Reviewing changes to a minibinder against an ACT domain protein

The site on this target, an ACT domain-containing protein from Planctomycetota, poses a mixed chemical problem. Its strands and loops set hydrophobic side chains among polar and charged ones, so a binder has to cover greasy surface without leaving buried polar groups unpaired. All structures and outcomes here are computed predictions, and none has been checked by experiment.

Target sequence: MPIVKQLTILLENSPGSLSNVCSALASKDINILAMSVLDTIDSGLIRMVVDDHEHAVSILKEAGLNVIETDVLSLEMTHKPGTLAEITKQLSKARINIEYAYVSVPPGDGQSIGIFWVSNLKKASEMLEG

Starting minibinder, 72 residues: GRRLTFYDAKERVREWVIEEYGSDDDDLRYIIEFVSDDDDNNEFVFGIFVFTDDGIEVFELRVYSDGEIEIL

The predicted pose of the binder on its target:
């Protein structure tokens, strides 16, 4: 199970804010593999996993955004009933909390990617690999 | 002492932001985002977005095993 970097930014809740970010990344050929948008009172909290994390962070910082980077669990998931239930059951048995999760739309006929933030990342990674 | 847990460390960050920004202001708003931990040293790093009248202030904070905070 790979541990990958997630980036987090806050954007004003205004038209075009997210589009500008996505366009900036696309202009440098960076794919957004998974994204979650959480509405807050004044802003949108955007969490992303991208295919070129370091370059994306540099681009966003140069654009004046404050970027927080987080280690998260990235799991390839077969698109069938029970896959997520098995993963969450294993984490629960180990007393590992999932604080948040989001999934990608698979590219073409590919598998989905589940992004999980968990309370003990190293333990989760070792348990799910082994 | 006892080993600092993730939730202990997050609570320390919440206490820090309240001490720095918001003694009597029920309208204080902030978002705490986990960055990383160091299990060997029992340390945690969090990012925090603090909403102020002048905009959003962003910090990264290290929480040490004894609960002390360092602004990174």
């Amino acid at each position: 199970m790979p541990i990958v970097k997630q980036l987090t930014i806050l954007l004003e809740n205004s038209p075009g804010s997210l589009s500008n970010v996505c366009s900036a990344l696309a202009s440098k050929d960076i794919n957004i593999l998974a994204m979650s948008v959480l509405d807050t009172i004044d802003s949108g909290l955007i969490r992303m996993v991208v295919d070129d994390h370091e370059h994306a962070v540099s681009i966003l910082k140069e654009a004046g955004l404050n970027v927080i980077e987080t280690d998260v669990l990235s799991l390839e998931m077969t698109h069938k009933p029970g896959t997520l239930a098995e993963i969450t059951k294993q984490l629960s048995k180990a007393r590992i909390n999932i604080e948040y999760a989001y999934v990608s739309v698979p590219p073409g006929d590919g598998q989905s990617i589940g992004i999980f933030w968990v309370s003990n990342l190293k333990k989760a990674s070792e348990m799910l690999e082994g | 002492g006892r080993r600092l847990t993730f939730y202990d460390a997050k609570e320390r960050v919440r206490e820090w932001v309240i001490e720095e920004y918001g003694s009597d202001d029920d309208d204080l708003r902030y978002i705490i985002e986990f960055v990383s931990d160091d299990d060997d040293n029992n340390e945690f790093v969090f990012g925090i977005f603090v909403f102020t009248d002048d905009g959003i202030e962003v910090f990264e904070l290290r929480v040490y095993s004894d609960g002390e905070i360092e602004i990174l």

Labels such as W117 always denote target residues, while binder residues are given by position. Each design is made from the incumbent, the best design so far, and compared with it.

The first design changes R to I at position 29, in the binder's first strand, where the arginine lies against I41 and forms a salt bridge with D42. The variant is predicted to lower affinity and is set aside. It has no reliable bound pose, plausibly because isoleucine cannot replace the charge pairing.

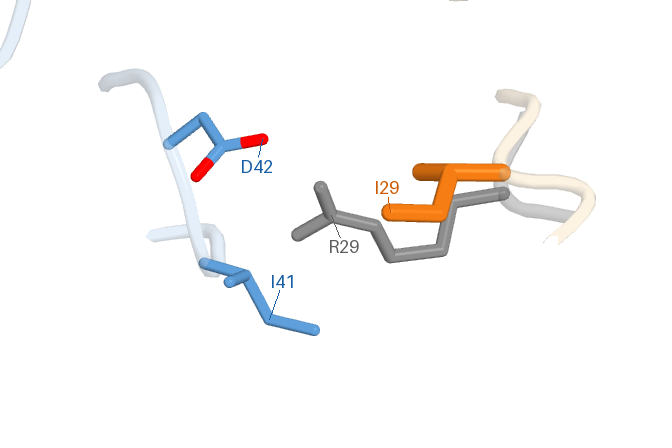
R to I at position 29, with the old side chain gray, the new one orange and target residues I41 and D42 blue. These views use one predicted model apiece and draw its polar contacts as dashes; only those that persist from model to model count as bonds in the text.

The next design combines E to Q at position 33, F to Y at 34, G to S at 47 and F to Y at 49. The glutamate hydrogen-bonds to Q6 and T8 and pairs with R47, while position 34 meets W117 and bonds through its backbone to T70. In the second strand, the glycine grazes I68 and position 49 covers T8, L10 and I68. The predicted result is a far poorer binder, with no dependable placement. Losing the salt bridge may contribute, but no change is isolated.

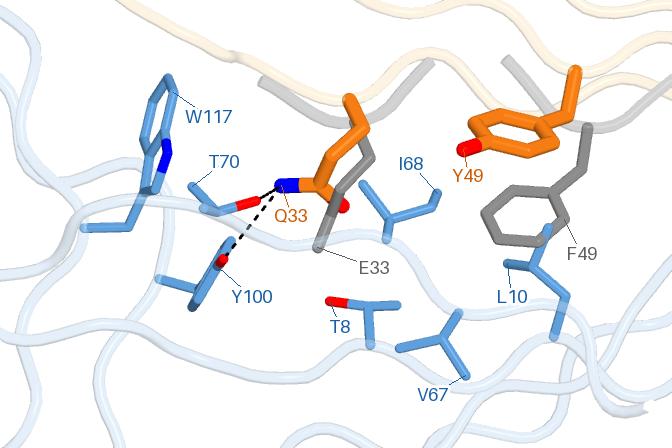
E to Q at position 33 and F to Y at 49, with target residues including T8, L10 and I68.

D to Q at position 37 replaces a first-strand residue with no steady target contact. It is expected to leave affinity about intact and is not kept. The glutamine only brushes S119, N120 and L121, probably too lightly to matter.

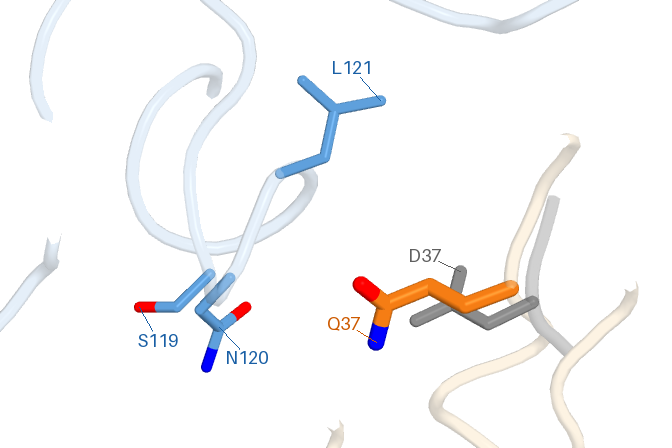
D to Q at position 37, with target S119, N120 and L121.

D to W at position 39 alters a loop residue that also lacks a steady partner. The modelled interaction is essentially unaffected, and the incumbent stays. The tryptophan rests on N120, a contact that seems to add little alone.

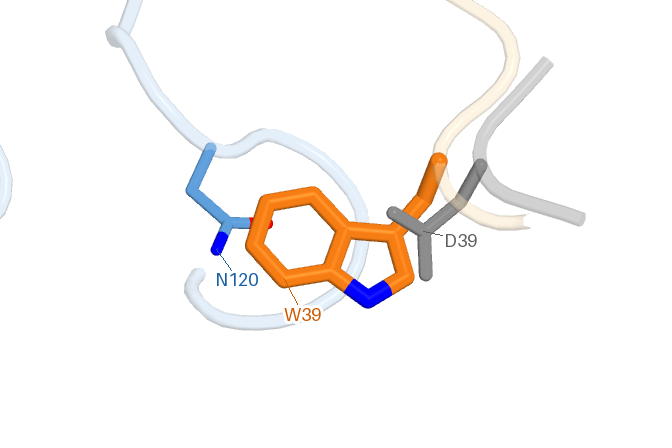
D to W at position 39, with target N120.

Another design joins F to A at position 6, V to W at 35, F to V at 49 and E to A at 60. Position 6, in the first helix, contacts W117, and position 35 pairs backbone to backbone with D71. Position 49 covers the L10 and I68 patch, and position 60, in the third strand, skims V67. Binding is expected to decrease sharply. No convincing complex emerges, perhaps because two packing rings are removed while bulk is added at the backbone pairing.

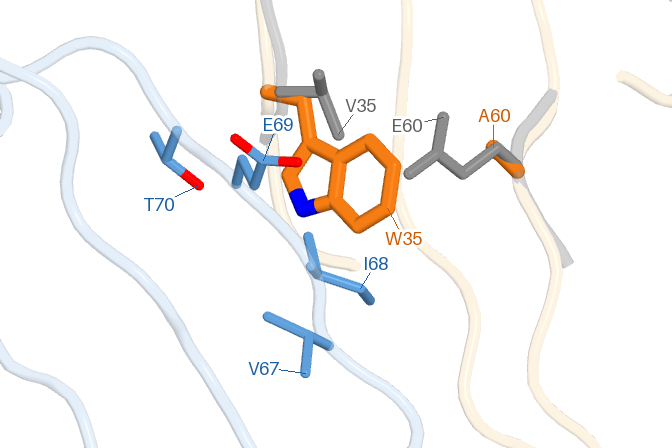
V to W at position 35 and E to A at 60, laid onto the incumbent's pose beside target V67 to T70.

I to V at position 56 trims a third-strand residue that touches L10. The variant is predicted to roughly preserve affinity and is not adopted. Valine still reaches L10, so the extra carbon appears dispensable.

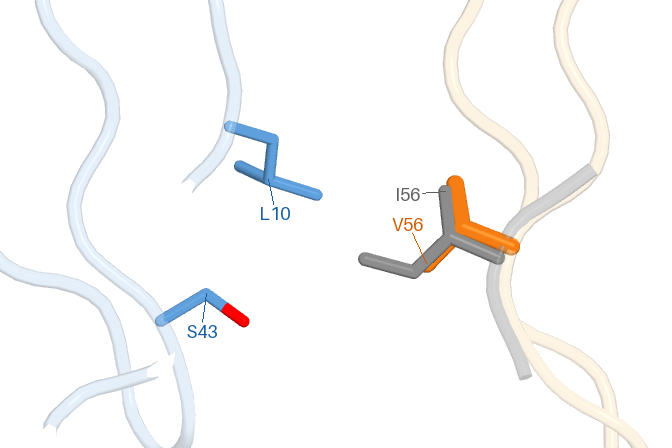
I to V at position 56, with target L10 and S43.

Y to R at position 7 comes with E to K at 33, F to E at 34 and E to D at 60. The helix tyrosine hydrogen-bonds to N97 and E99, and the others meet R47, W117 and, faintly, V67, respectively. The set is predicted to make a much poorer binder, and its pose is uncertain. Lysine facing R47 and a carboxylate against W117 are both plausible liabilities.

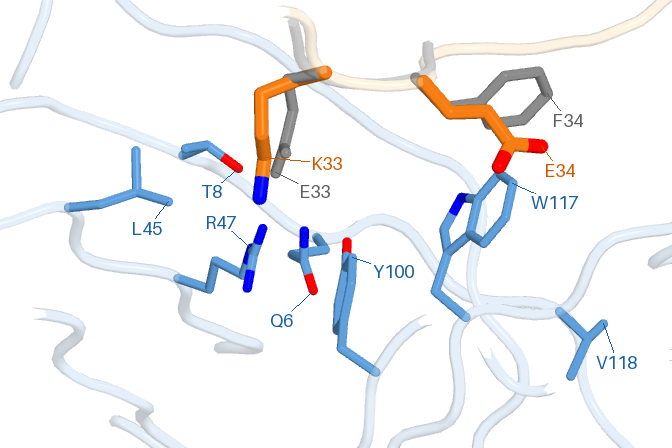
E to K at position 33 and F to E at 34, laid onto the incumbent's pose, with target residues including R47 and W117.

F to Y at position 34, taken alone, adds a hydroxyl to the ring on W117. Affinity is expected to remain much the same, so the incumbent stands. Tyrosine keeps the W117 contact and the T70 bond and also reaches E99 and Y100. This change alone is therefore unlikely to explain the earlier combination that contained it.

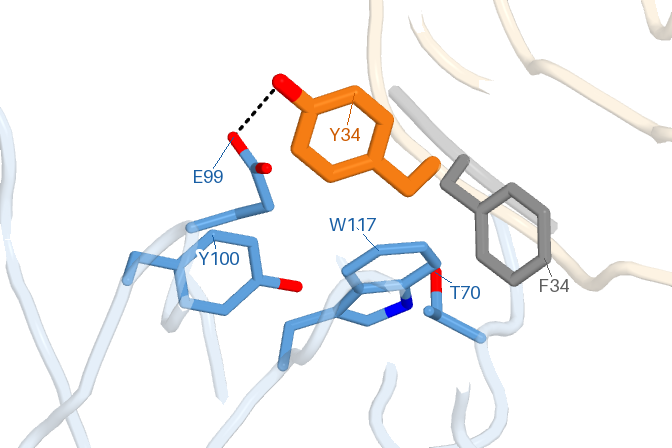
F to Y at position 34, with target T70, E99, Y100 and W117.

V to H at position 35 changes the residue whose backbone pairs with D71. The predicted interaction suffers, and no trustworthy pose is found. Histidine has the same backbone groups, so its size or polarity is the likelier cause.

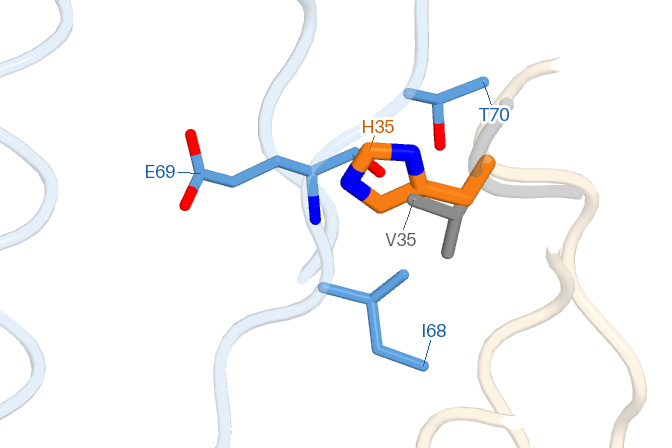
V to H at position 35, with target I68, E69 and T70.

V to R at position 35 puts a long cation at that same pairing with D71. Binding is expected to fall steeply, again without a settled pose. Despite the acidic target residues nearby, the position seems to tolerate large side chains poorly.

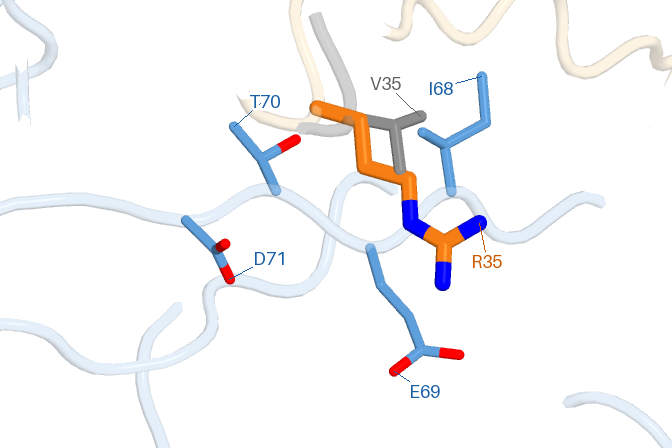
V to R at position 35, with target I68 to D71.

S to N at position 36 enlarges a first-strand residue in glancing contact with D71. The variant is computed to be about neutral for affinity and is not retained. Asparagine sits more fully against D71, with no evident benefit.

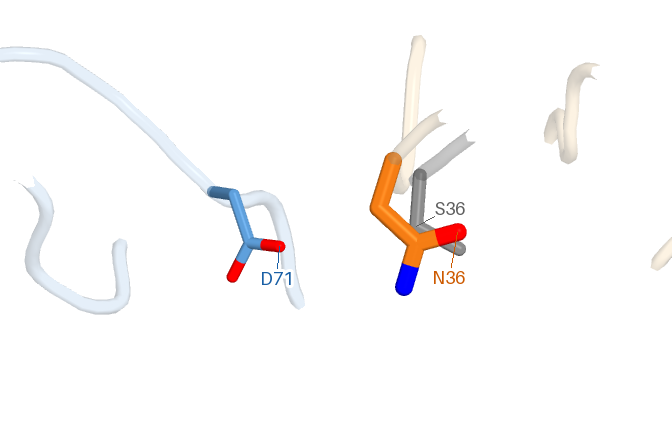
S to N at position 36, with target D71.

F to Y at position 6 modifies the helix ring that lies on W117. Predicted binding is about unchanged, as the incumbent's place is. Tyrosine holds W117 and adds E99, suggesting that the hydroxyl is accommodated but unneeded.

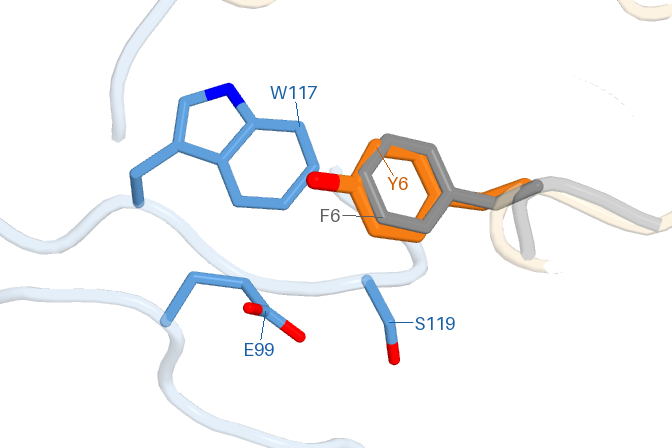
F to Y at position 6, with target E99, W117 and S119.

The next design makes E to S at position 33, F to H at 34, F to L at 49 and V to I at 58. The first three old residues engage R47, W117 and the L10 patch, respectively, and the third-strand valine touches N66 and I68. The set is expected to lower affinity greatly, and the binder cannot be placed with confidence. Serine's lack of charge and reach is one possible cause, and reduced packing another.

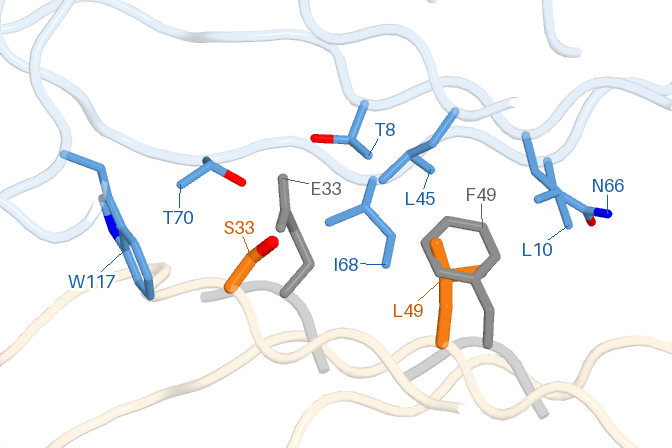
E to S at position 33 and F to L at 49, with target residues including T8, L10 and I68.

F to L at position 6 is then combined with V to A at 35, D to Q at 37 and D to W at 39. The phenylalanine contacts W117, the valine pairs with D71, and neither aspartate has a steady partner. The modelled interaction benefits, and this design becomes the incumbent. Leucine retains W117, alanine retains the backbone bond, tryptophan meets N120, and glutamine has no stable contact. The changes at 37 and 39 are each neutral alone, so the gain may come from the smaller residues at 6 and 35 or from the combination.

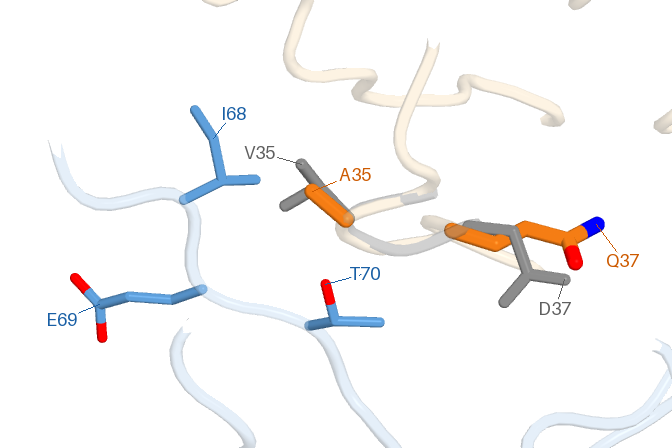
V to A at position 35 and D to Q at 37, with target I68, E69 and T70.

F to P at position 34 replaces the residue that lies on W117 and bonds to T70. Binding is expected to increase, and the proline is carried forward. Both contacts persist, while the isoleucine at position 31 gains L10 and position 49 loses L45. Proline has no backbone NH but can still accept a hydrogen bond at its carbonyl, and its rigidity may hold the strand in a suitable shape.

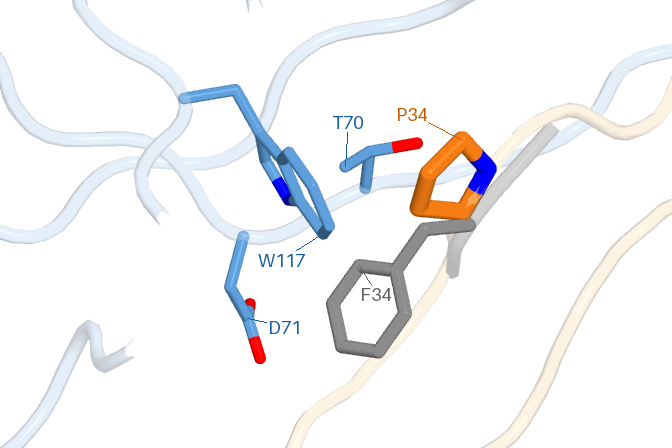
F to P at position 34, with target T70, D71 and W117.

E to Y at position 60 replaces a glutamate that now lies against I68. The variant is predicted to enhance affinity and takes over as incumbent. Tyrosine keeps that contact and hydrogen-bonds to the backbone of E69, while position 49 picks up T8. A ring probably suits the hydrophobic I68 better than a carboxylate does, and it delivers a hydroxyl to the backbone beyond.

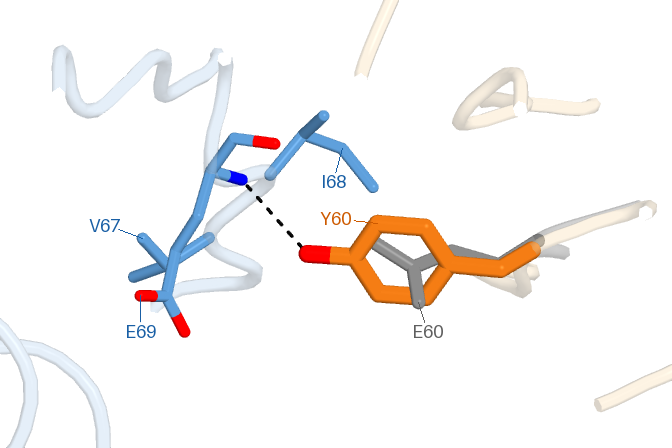
E to Y at position 60, with target V67, I68 and E69.

E to D at position 33 shortens the acid that bonds to Q6, T8 and R47 and rests against T8 and I68. The change is predicted to leave a poorer binder and is dropped. Aspartate keeps the salt bridge and the T8 hydrogen bond but loses Q6 and the packing, which suggests that reach matters as well as charge.

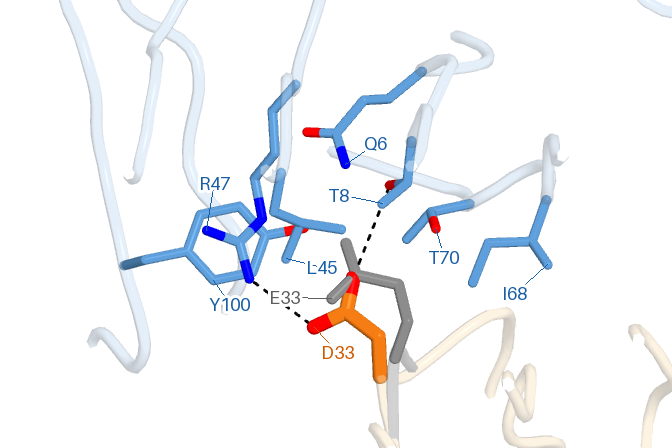
E to D at position 33, with target residues including Q6, T8, R47 and I68.

L to R at position 6 is combined with I to M at 48, F to A at 49 and Y to I at 60. The leucine touches W117 and S119, and the second-strand isoleucine grazes I68. The phenylalanine spans T8, L10, N66 and I68, and the tyrosine engages I68 and E69. The set is expected to lower affinity greatly and is not kept. Arginine adds hydrogen bonds to the V118 and S119 backbone, and methionine remains marginal. Alanine holds only L10, position 60 disengages, and the glutamine at 37 loses the contacts with V118 and L121 that it makes in the incumbent. Lost aromatic coverage probably outweighs the new bonds, though the effects cannot be separated.

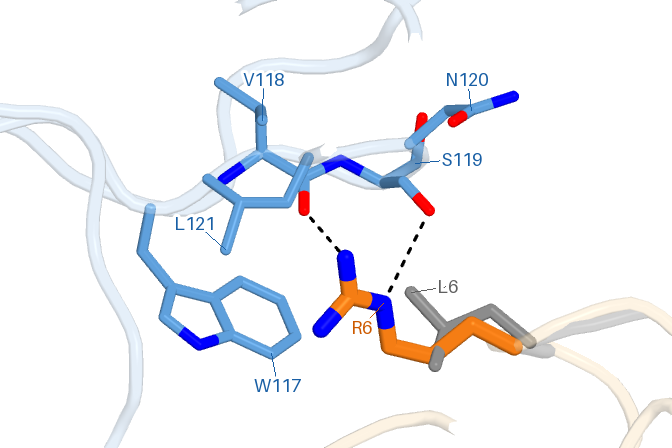
L to R at position 6, with target W117 to L121.

I to V at position 56 revisits the residue on L10, this time in the current incumbent. Binding is expected to stay about level, and isoleucine remains. Valine touches both L10 and N66, so either side chain seems adequate.

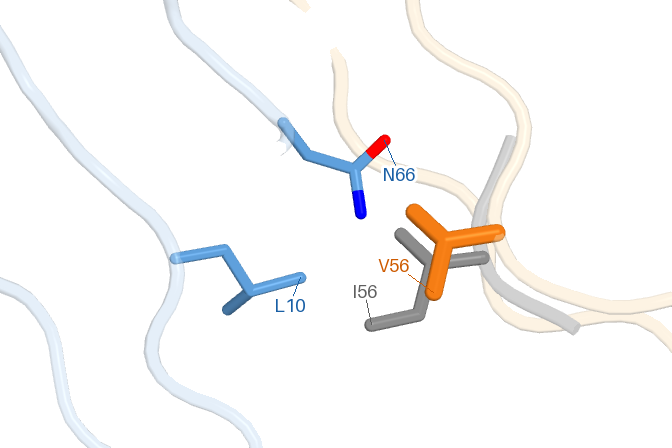
I to V at position 56, with target L10 and N66.

The best design overall carries L at position 6, P at 34, A at 35, Q at 37, W at 39 and Y at 60. It is predicted to bind far better than the start, and its interface is modelled with confidence.

Final sequence: GRRLTLYDAKERVREWVIEEYGSDDDDLRYIIEPASQDWDNNEFVFGIFVFTDDGIEVFYLRVYSDGEIEIL

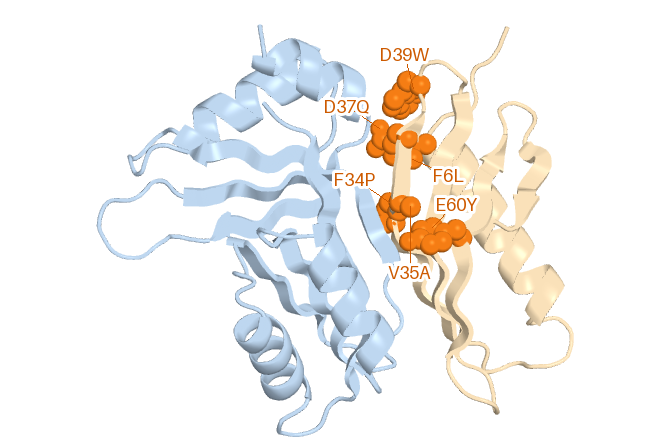
The whole final complex, with the target pale blue, the binder pale orange and side chains that differ from the start as orange spheres.

The predictions favor a binder whose first strand bonds through its backbone to T70 and D71, with proline at position 34 and a small residue at 35. Position 33 calls for glutamate, which pairs with R47 and is long enough to reach both Q6 and T8. The surface around L10 and I68 is best covered by phenylalanine at 49 and tyrosine at 60, supported by hydrophobic residues at 31, 51, 56 and 58. Arginine at 29 complements D42, and leucine at 6 covers W117. Glutamine at 37, tryptophan at 39 and aspartate at 40 engage the stretch from W117 to K122, although no individual benefit is established for them. The predictions argue against bulk at 35, a shorter acid at 33 and isoleucine in place of the charge at 29. Less certainly, because the evidence comes from combined changes, they also disfavor removing the negative charge at 33 or replacing the phenylalanine at 49.